Scientist: The target is a YCII-related domain-containing protein from Actinomycetes, possibly just one domain of it, and the binder is a nanobody.

Target: MTWFIIDTTYTDDRDLLQATRPAHRDYLRALVDRGVVVGAGPWGDDLGGMFIAAVADRAELDAVLAADPYTTEGVVARQVVREWKPVLGRIAQP

Starting nanobody: QVQLQESGGGLVQAGGSLRLSCTTSGFTSSSNNMSWFRQAPGEEREFVGAIFEKIGSTDYADSVKGRFTISRDNAKNTFYLQMNSLKTEDTAVYYCARGGRRSDGRYSLVWGQGTQVTVSS

A model of the two together, with the target as the first chain:
């Protein structure tokens, strides 16, 4: 399994963001249940969000991102993806 | 040219029920997203609830949860807001909105003109 951090910047259309957020959260919740998403949430300023994915490779991650309601409905203005290796902390422990 | 038309607003007594309709006319984008907002005089526009058509996902603002229900008519381009146990604080102009792609390629909500709901005590 390879872990990725996905840092998303939202569109400045706050109504579009709010209208899409329930579908996005349901989508991620299903992925959490399947072990694909390790954790997720908005940044403190709510101008973006972050989630951690555990997938086989970048191709699987790209499919996860493409199906996200935030992607299909145009909420994502920008996205930065970085591979991440948990070394310390509870998230790194069984 | 996408147009949304709300209907079904009016005057209703507290504790009563009302059903709003939102009908889409013209050719629409492939957006999966339909939502209701409301605005009371002197207040900011407030999210009421949304339905994501592709998967039928719905959610509601806490102030209306358990009292309001969004649904659609598969045979028509119509979405509904069923409002039960209405309170005077539900008095507002109600707007439906649908996600759409603008001619410049940007995504935005397309808004109806609004329908007034007045809940009397």
């Amino acid at each position: 399994m390879t872990w990725f951090i996905i840092d998303t910047t939202y569109t400045d259309d706050r109504d579009l963001l709010q209208a899409t957020r329930p579908a996005h959260r349901d989508y991620l919740r299903a992925l959490v249940d399947r072990g694909v998403v390790v954790g997720a949430g908005p940044w403190g300023d709510d101008l973006g969000g972050m989630f951690i994915a555990a997938v086989a490779d970048r191709a699987e991650l790209d499919a996860v991102l493409a199906a996200d309601p935030y992607t299909t409905e145009g909420v994502v203005a920008r996205q930065v993806v970085r591979e991440w290796k948990p070394v310390l902390g509870r998230i790194a422990q069984p | 040219q996408v147009q949304l038309q709300e209907s079904g607003g009016g005057l209703v007594q507290a504790g009563g029920s009302l059903r709003l309709s939102c009908t889409t006319s013209g050719f629409t984008s492939s957006s999966n997203n339909m939502s209701w907002f409301r605005q009371a005089p002197g207040e900011e526009r407030e999210f009421v609830g949304a339905i994501f058509e592709k998967i039928g996902s719905t959610d509601y603002a806490d102030s209306v949860k358990g009292r309001f229900t969004i649904s659609r008519d598969n045979a028509k381009n119509t979405f509904y807001l069923q409002m039960n146990s209405l309170k005077t604080e539900d008095t507002a102009v109600y707007y439906c909105a649908r996600g759409g792609r603008r001619s410049d390629g940007r995504y935005s909500l397309v808004w109806g003109q609004g329908t007034q709901v007045t809940v009397s005590s």

Where do they meet?

Colleague: At a mostly helical site spanning target residues T11 to Y27 and P69 to G74, where acidic side chains mix with small nonpolar ones. Numbering is sequential along each chain, not an antibody scheme. All structures and outcomes here are computed rather than measured. Each step makes one swap in the template, the best design so far.

Scientist: Would Y107F be a gain or a loss for binding?

Colleague: Neither, as predicted, so Y107 stays. Both rings rest against target E73 and G74 from CDR3, suggesting the hydroxyl adds little.

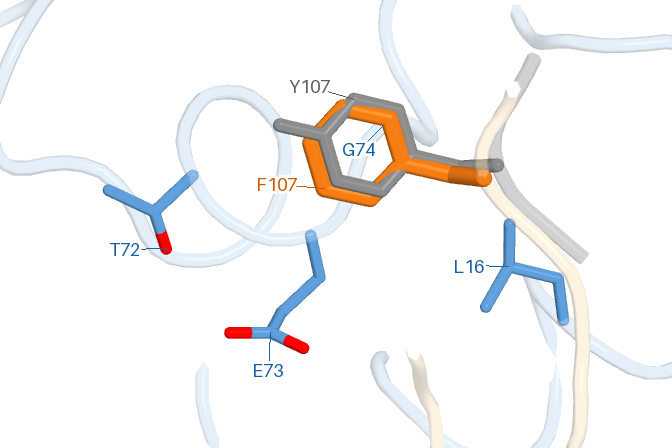
Y107F near target T72, E73 and G74, with the old side chain gray, the new one orange and target residues blue. Each close-up shows one of several predicted models, with close polar atoms joined by dashes; a bond that most other predictions lack is treated as absent in the text.

Scientist: Does D59N weaken or strengthen binding?

Colleague: It weakens predicted binding. D59 in CDR2 lies against target P22. Asparagine keeps the shape without the charge, but this variant cannot be placed reliably.

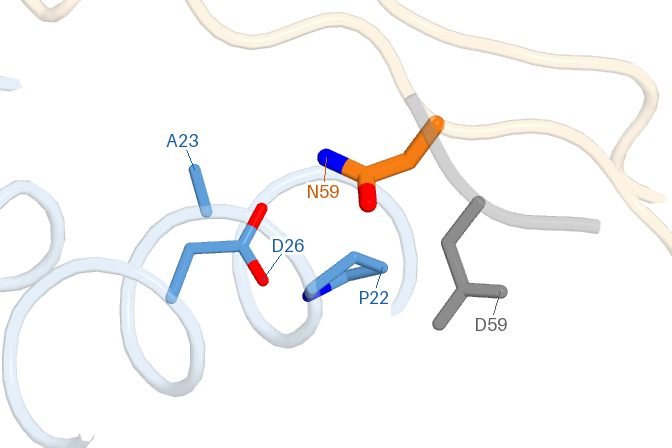
D59N near target P22, A23 and D26.

Scientist: What happens if we introduce L109N?

Colleague: Predicted binding drops sharply. L109 in CDR3 meets target D15, L16 and A19. The variant's position is uncertain, but a polar amide plausibly covers the leucine and alanine there poorly.

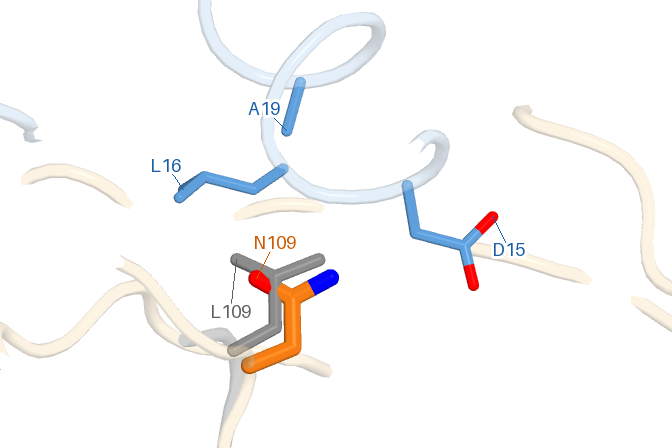
L109N laid onto the earlier design's pose, near target D15, L16 and A19.

Scientist: Quick check on D59L: gain, loss, or wash?

Colleague: A predicted loss. Nonpolar leucine might seem a better partner than aspartate for target P22, yet no dependable arrangement emerges.

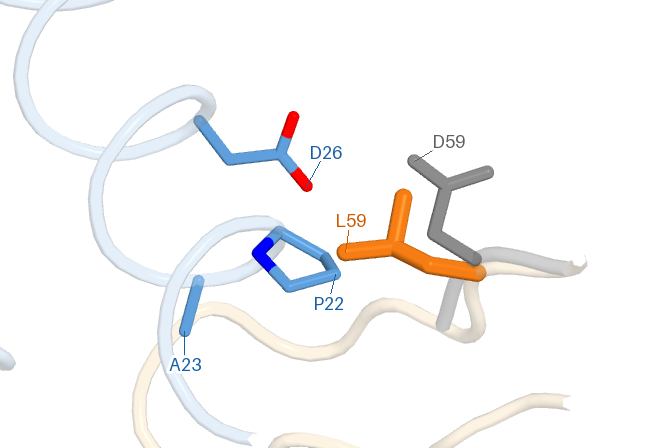
D59L laid onto the earlier design's pose, near target P22, A23 and D26.

Scientist: Does the nanobody bind better with D59V?

Colleague: No, it is predicted to be worse, and again its placement is unsettled. All three replacements remove a negative charge, which may matter, though the contact with target P22 doesn't explain why.

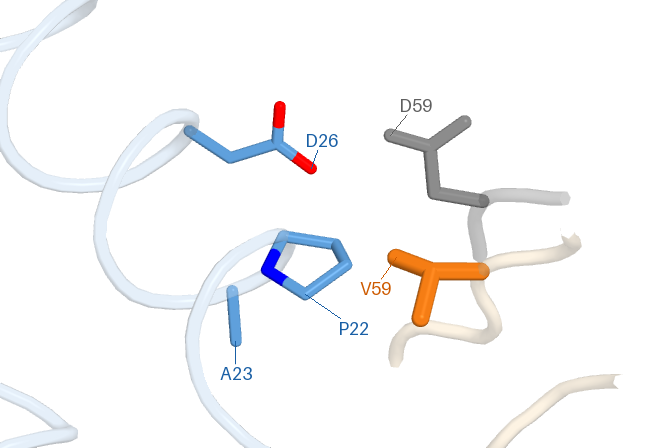
D59V near target P22, A23 and D26.

Scientist: Would N33L be a gain or a loss?

Colleague: A predicted gain, and it becomes the template. This CDR1 position trades a hydrogen bond to target T20 for contact with target A19, which binder L109 gives up. Leucine probably suits the alanine's nonpolar methyl group.

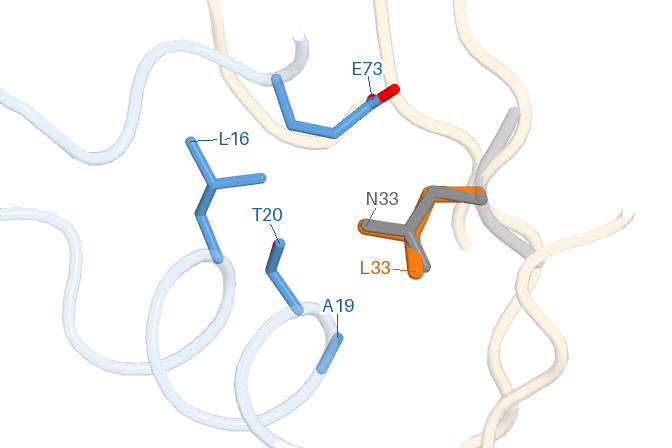
N33L near target L16, A19, T20 and E73.

Scientist: Does D104G weaken or strengthen binding?

Colleague: It strengthens modelled binding, so the template now carries N33L/D104G. Neither residue at this CDR3 position touches the target consistently, so contacts don't explain it. Removing a negative charge might help against an acidic site, or glycine might relax the loop.

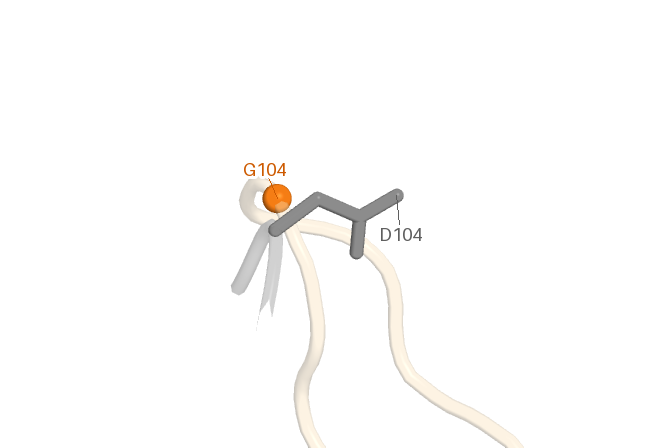
D104G, with no target residue close enough to draw.

Scientist: Suppose we introduce F52I. What happens?

Colleague: Computed binding falls steeply. The F52 ring in CDR2 spans target A23, P69 and E73, whereas isoleucine reaches only A23. Binder L33, I55 and S57 also lose their current packing against target T20, Y27 and D26, respectively. The ring may help seat its neighbours.

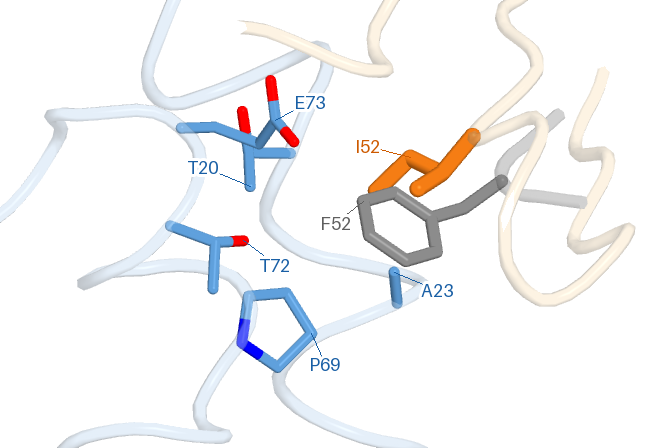
F52I near target A23, P69 and E73.

Scientist: And T58I: gain, loss, or wash?

Colleague: A predicted gain, making the template N33L/T58I/D104G. Neither threonine nor isoleucine keeps a lasting target contact from this CDR2 position, so the cause is unclear and may be indirect.

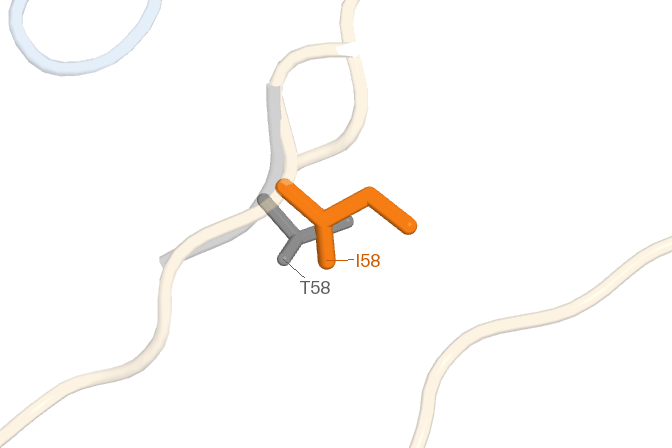
T58I, with no target residue close enough to draw.

Scientist: Is binding better with S57Y?

Colleague: No, it is predicted to be far worse. S57 in CDR2 sits against target A23 and D26 and hydrogen-bonds to D26. Tyrosine touches both and adds target P22, but loses that bond.

Elsewhere, binder F52 trades target P69 for T20, and binder L109 gains a backbone hydrogen bond to target D13. Binder L33 and A50 lose target T20 and A19, respectively. The bulky ring seems to shift the whole fit.

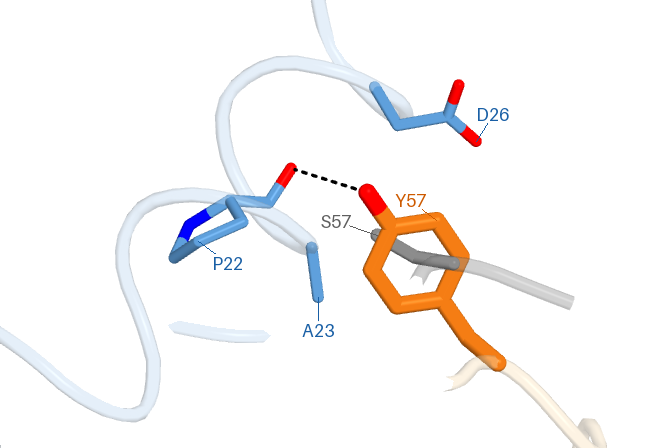
S57Y near target P22, A23 and D26.

Scientist: Would L33F be a gain or a loss?

Colleague: A large predicted loss. In this template, L33 contacts target A19, T20 and E73. Phenylalanine exchanges T20 for target L16, while binder I55 loses target Y27. The ring is probably too big to sit as leucine does.

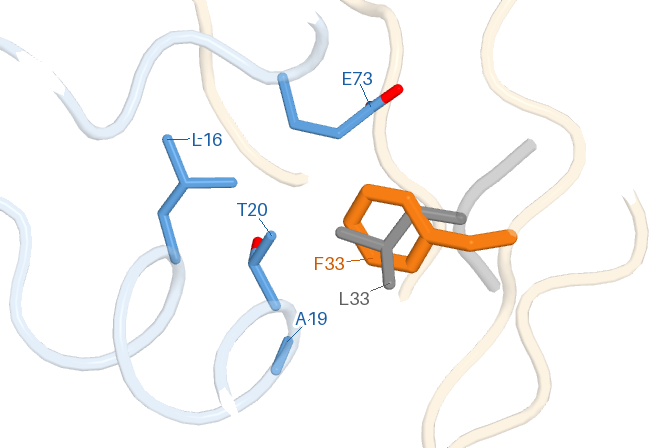
L33F near target L16, A19, T20 and E73.

Scientist: Does Y107W weaken or strengthen binding?

Colleague: Neither; predicted binding is steady, and the template keeps Y107. Tryptophan covers the same target residues, E73 and G74. With phenylalanine also tolerated, any of the three rings appears to serve.

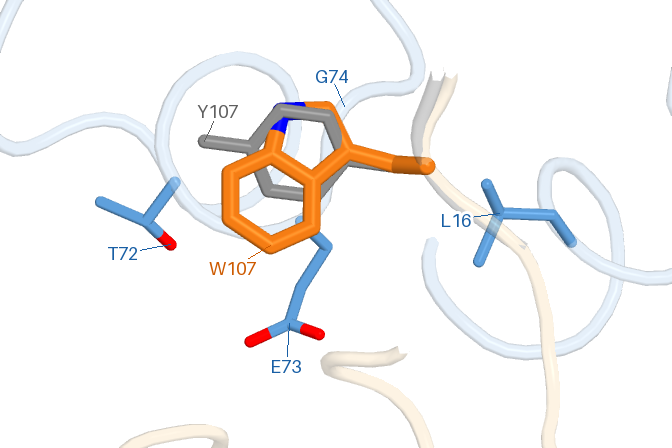
Y107W near target T72, E73 and G74.

Scientist: What happens with A50I?

Colleague: Expected binding decreases greatly. A50 in CDR2 nestles against target A19, while the isoleucine variant has no trustworthy placement. There may be room for little more than a methyl group.

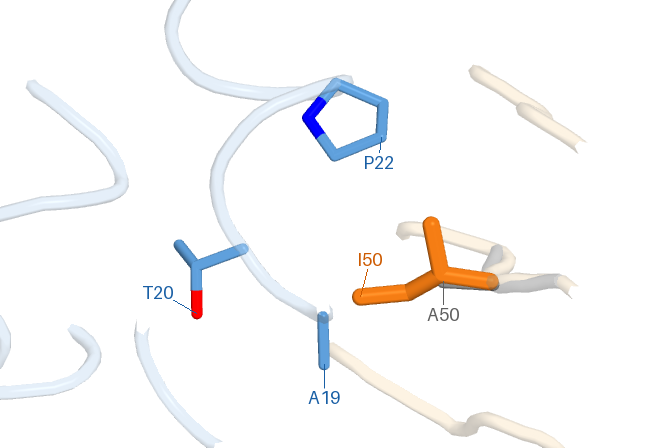
A50I laid onto the earlier design's pose, near target A19, T20 and P22.

Scientist: Quick check on F52T: gain, loss, or wash?

Colleague: A computed loss. Threonine only grazes target A23 and misses P69 and E73. Binder L109 regains target A19, but binder I55 loses target Y27, and binder S57 loses its packing against target A23 and D26. Like isoleucine, threonine seems to lack the ring's reach.

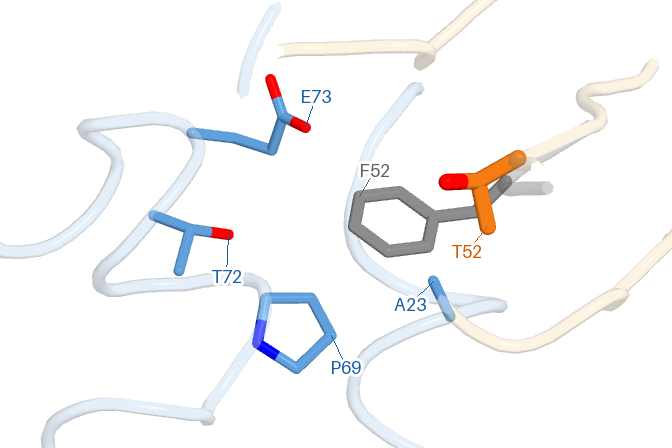
F52T near target A23, P69 and E73.

Scientist: Does the nanobody bind better with G100N?

Colleague: No, the prediction is worse. G100 in CDR3 brushes target E73. Asparagine makes no consistent contact, and the salt bridge from binder R106 to target D12 disappears. Glycine may allow a loop shape that positions the arginine.

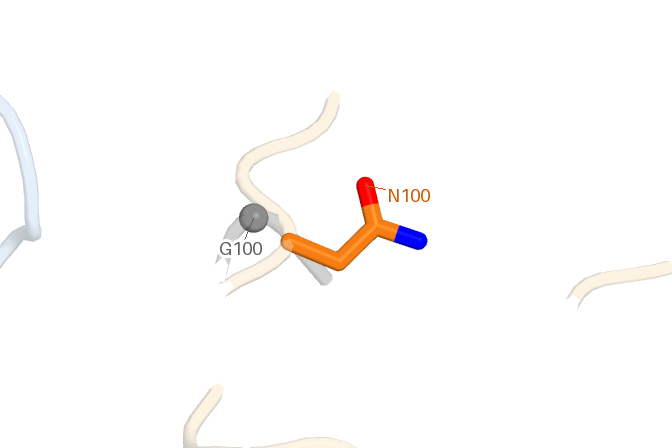
G100N, with no target residue close enough to draw.

Scientist: Would L33N be a gain or a loss?

Colleague: A large predicted loss. The restored asparagine just skims target E73 and gives up leucine's contacts with A19 and T20. Binder L109 picks up target A19, but binder I55 loses target Y27. This again suggests that a medium-sized nonpolar side chain fits here.

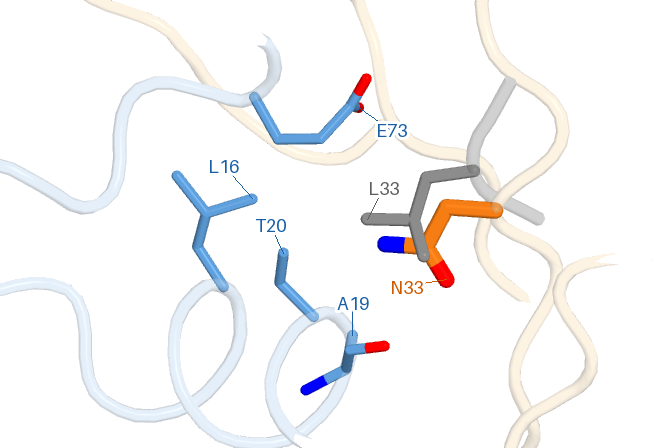
L33N near target L16, A19, T20 and E73.

Scientist: Which design is best overall?

Colleague: N33L/T58I/D104G. Its predicted binding is far better than the starting nanobody's, with moderate confidence in the modelled interface.

Final nanobody: QVQLQESGGGLVQAGGSLRLSCTTSGFTSSSNLMSWFRQAPGEEREFVGAIFEKIGSIDYADSVKGRFTISRDNAKNTFYLQMNSLKTEDTAVYYCARGGRRSGGRYSLVWGQGTQVTVSS

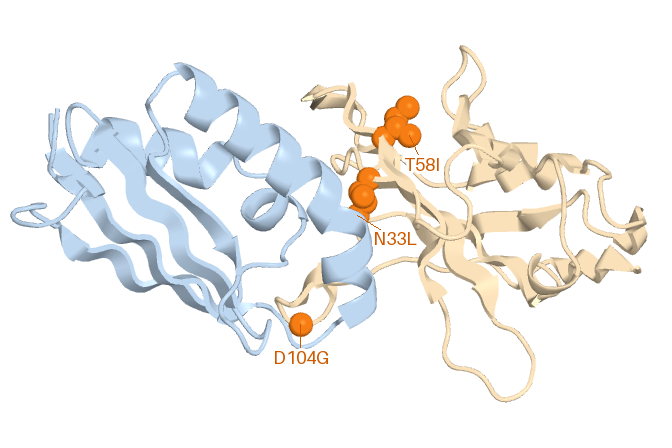
The final complex, with the target pale blue, the binder pale orange and side chains that differ from the start as orange spheres.

Scientist: So what does this target want from a binder?

Colleague: The predictions favor closely sized nonpolar side chains along the target helix from L16 to A23. On the binder, that means leucine at 33 and 109, a small alanine at 50, and phenylalanine at 52 reaching across to target P69 and E73.

Around these, they favor binder S57 hydrogen-bonding to target D26, aspartate at 59, and glycine at 100, with R106 paired to target D12. Binder position 107 accepts any of the three aromatic rings, while I58 and G104 help without steady contact.

Binder S31 hydrogen-bonds to target E73, framework R45 forms a salt bridge with target D15, and framework F37, F47 and W111 together cover target D15, Q18 and A19, though no step tests them.

The predictions argue against extra bulk at binder positions 33, 50 and 57, smaller side chains at 52, asparagine at 33, 100 or 109, and neutral replacements for D59.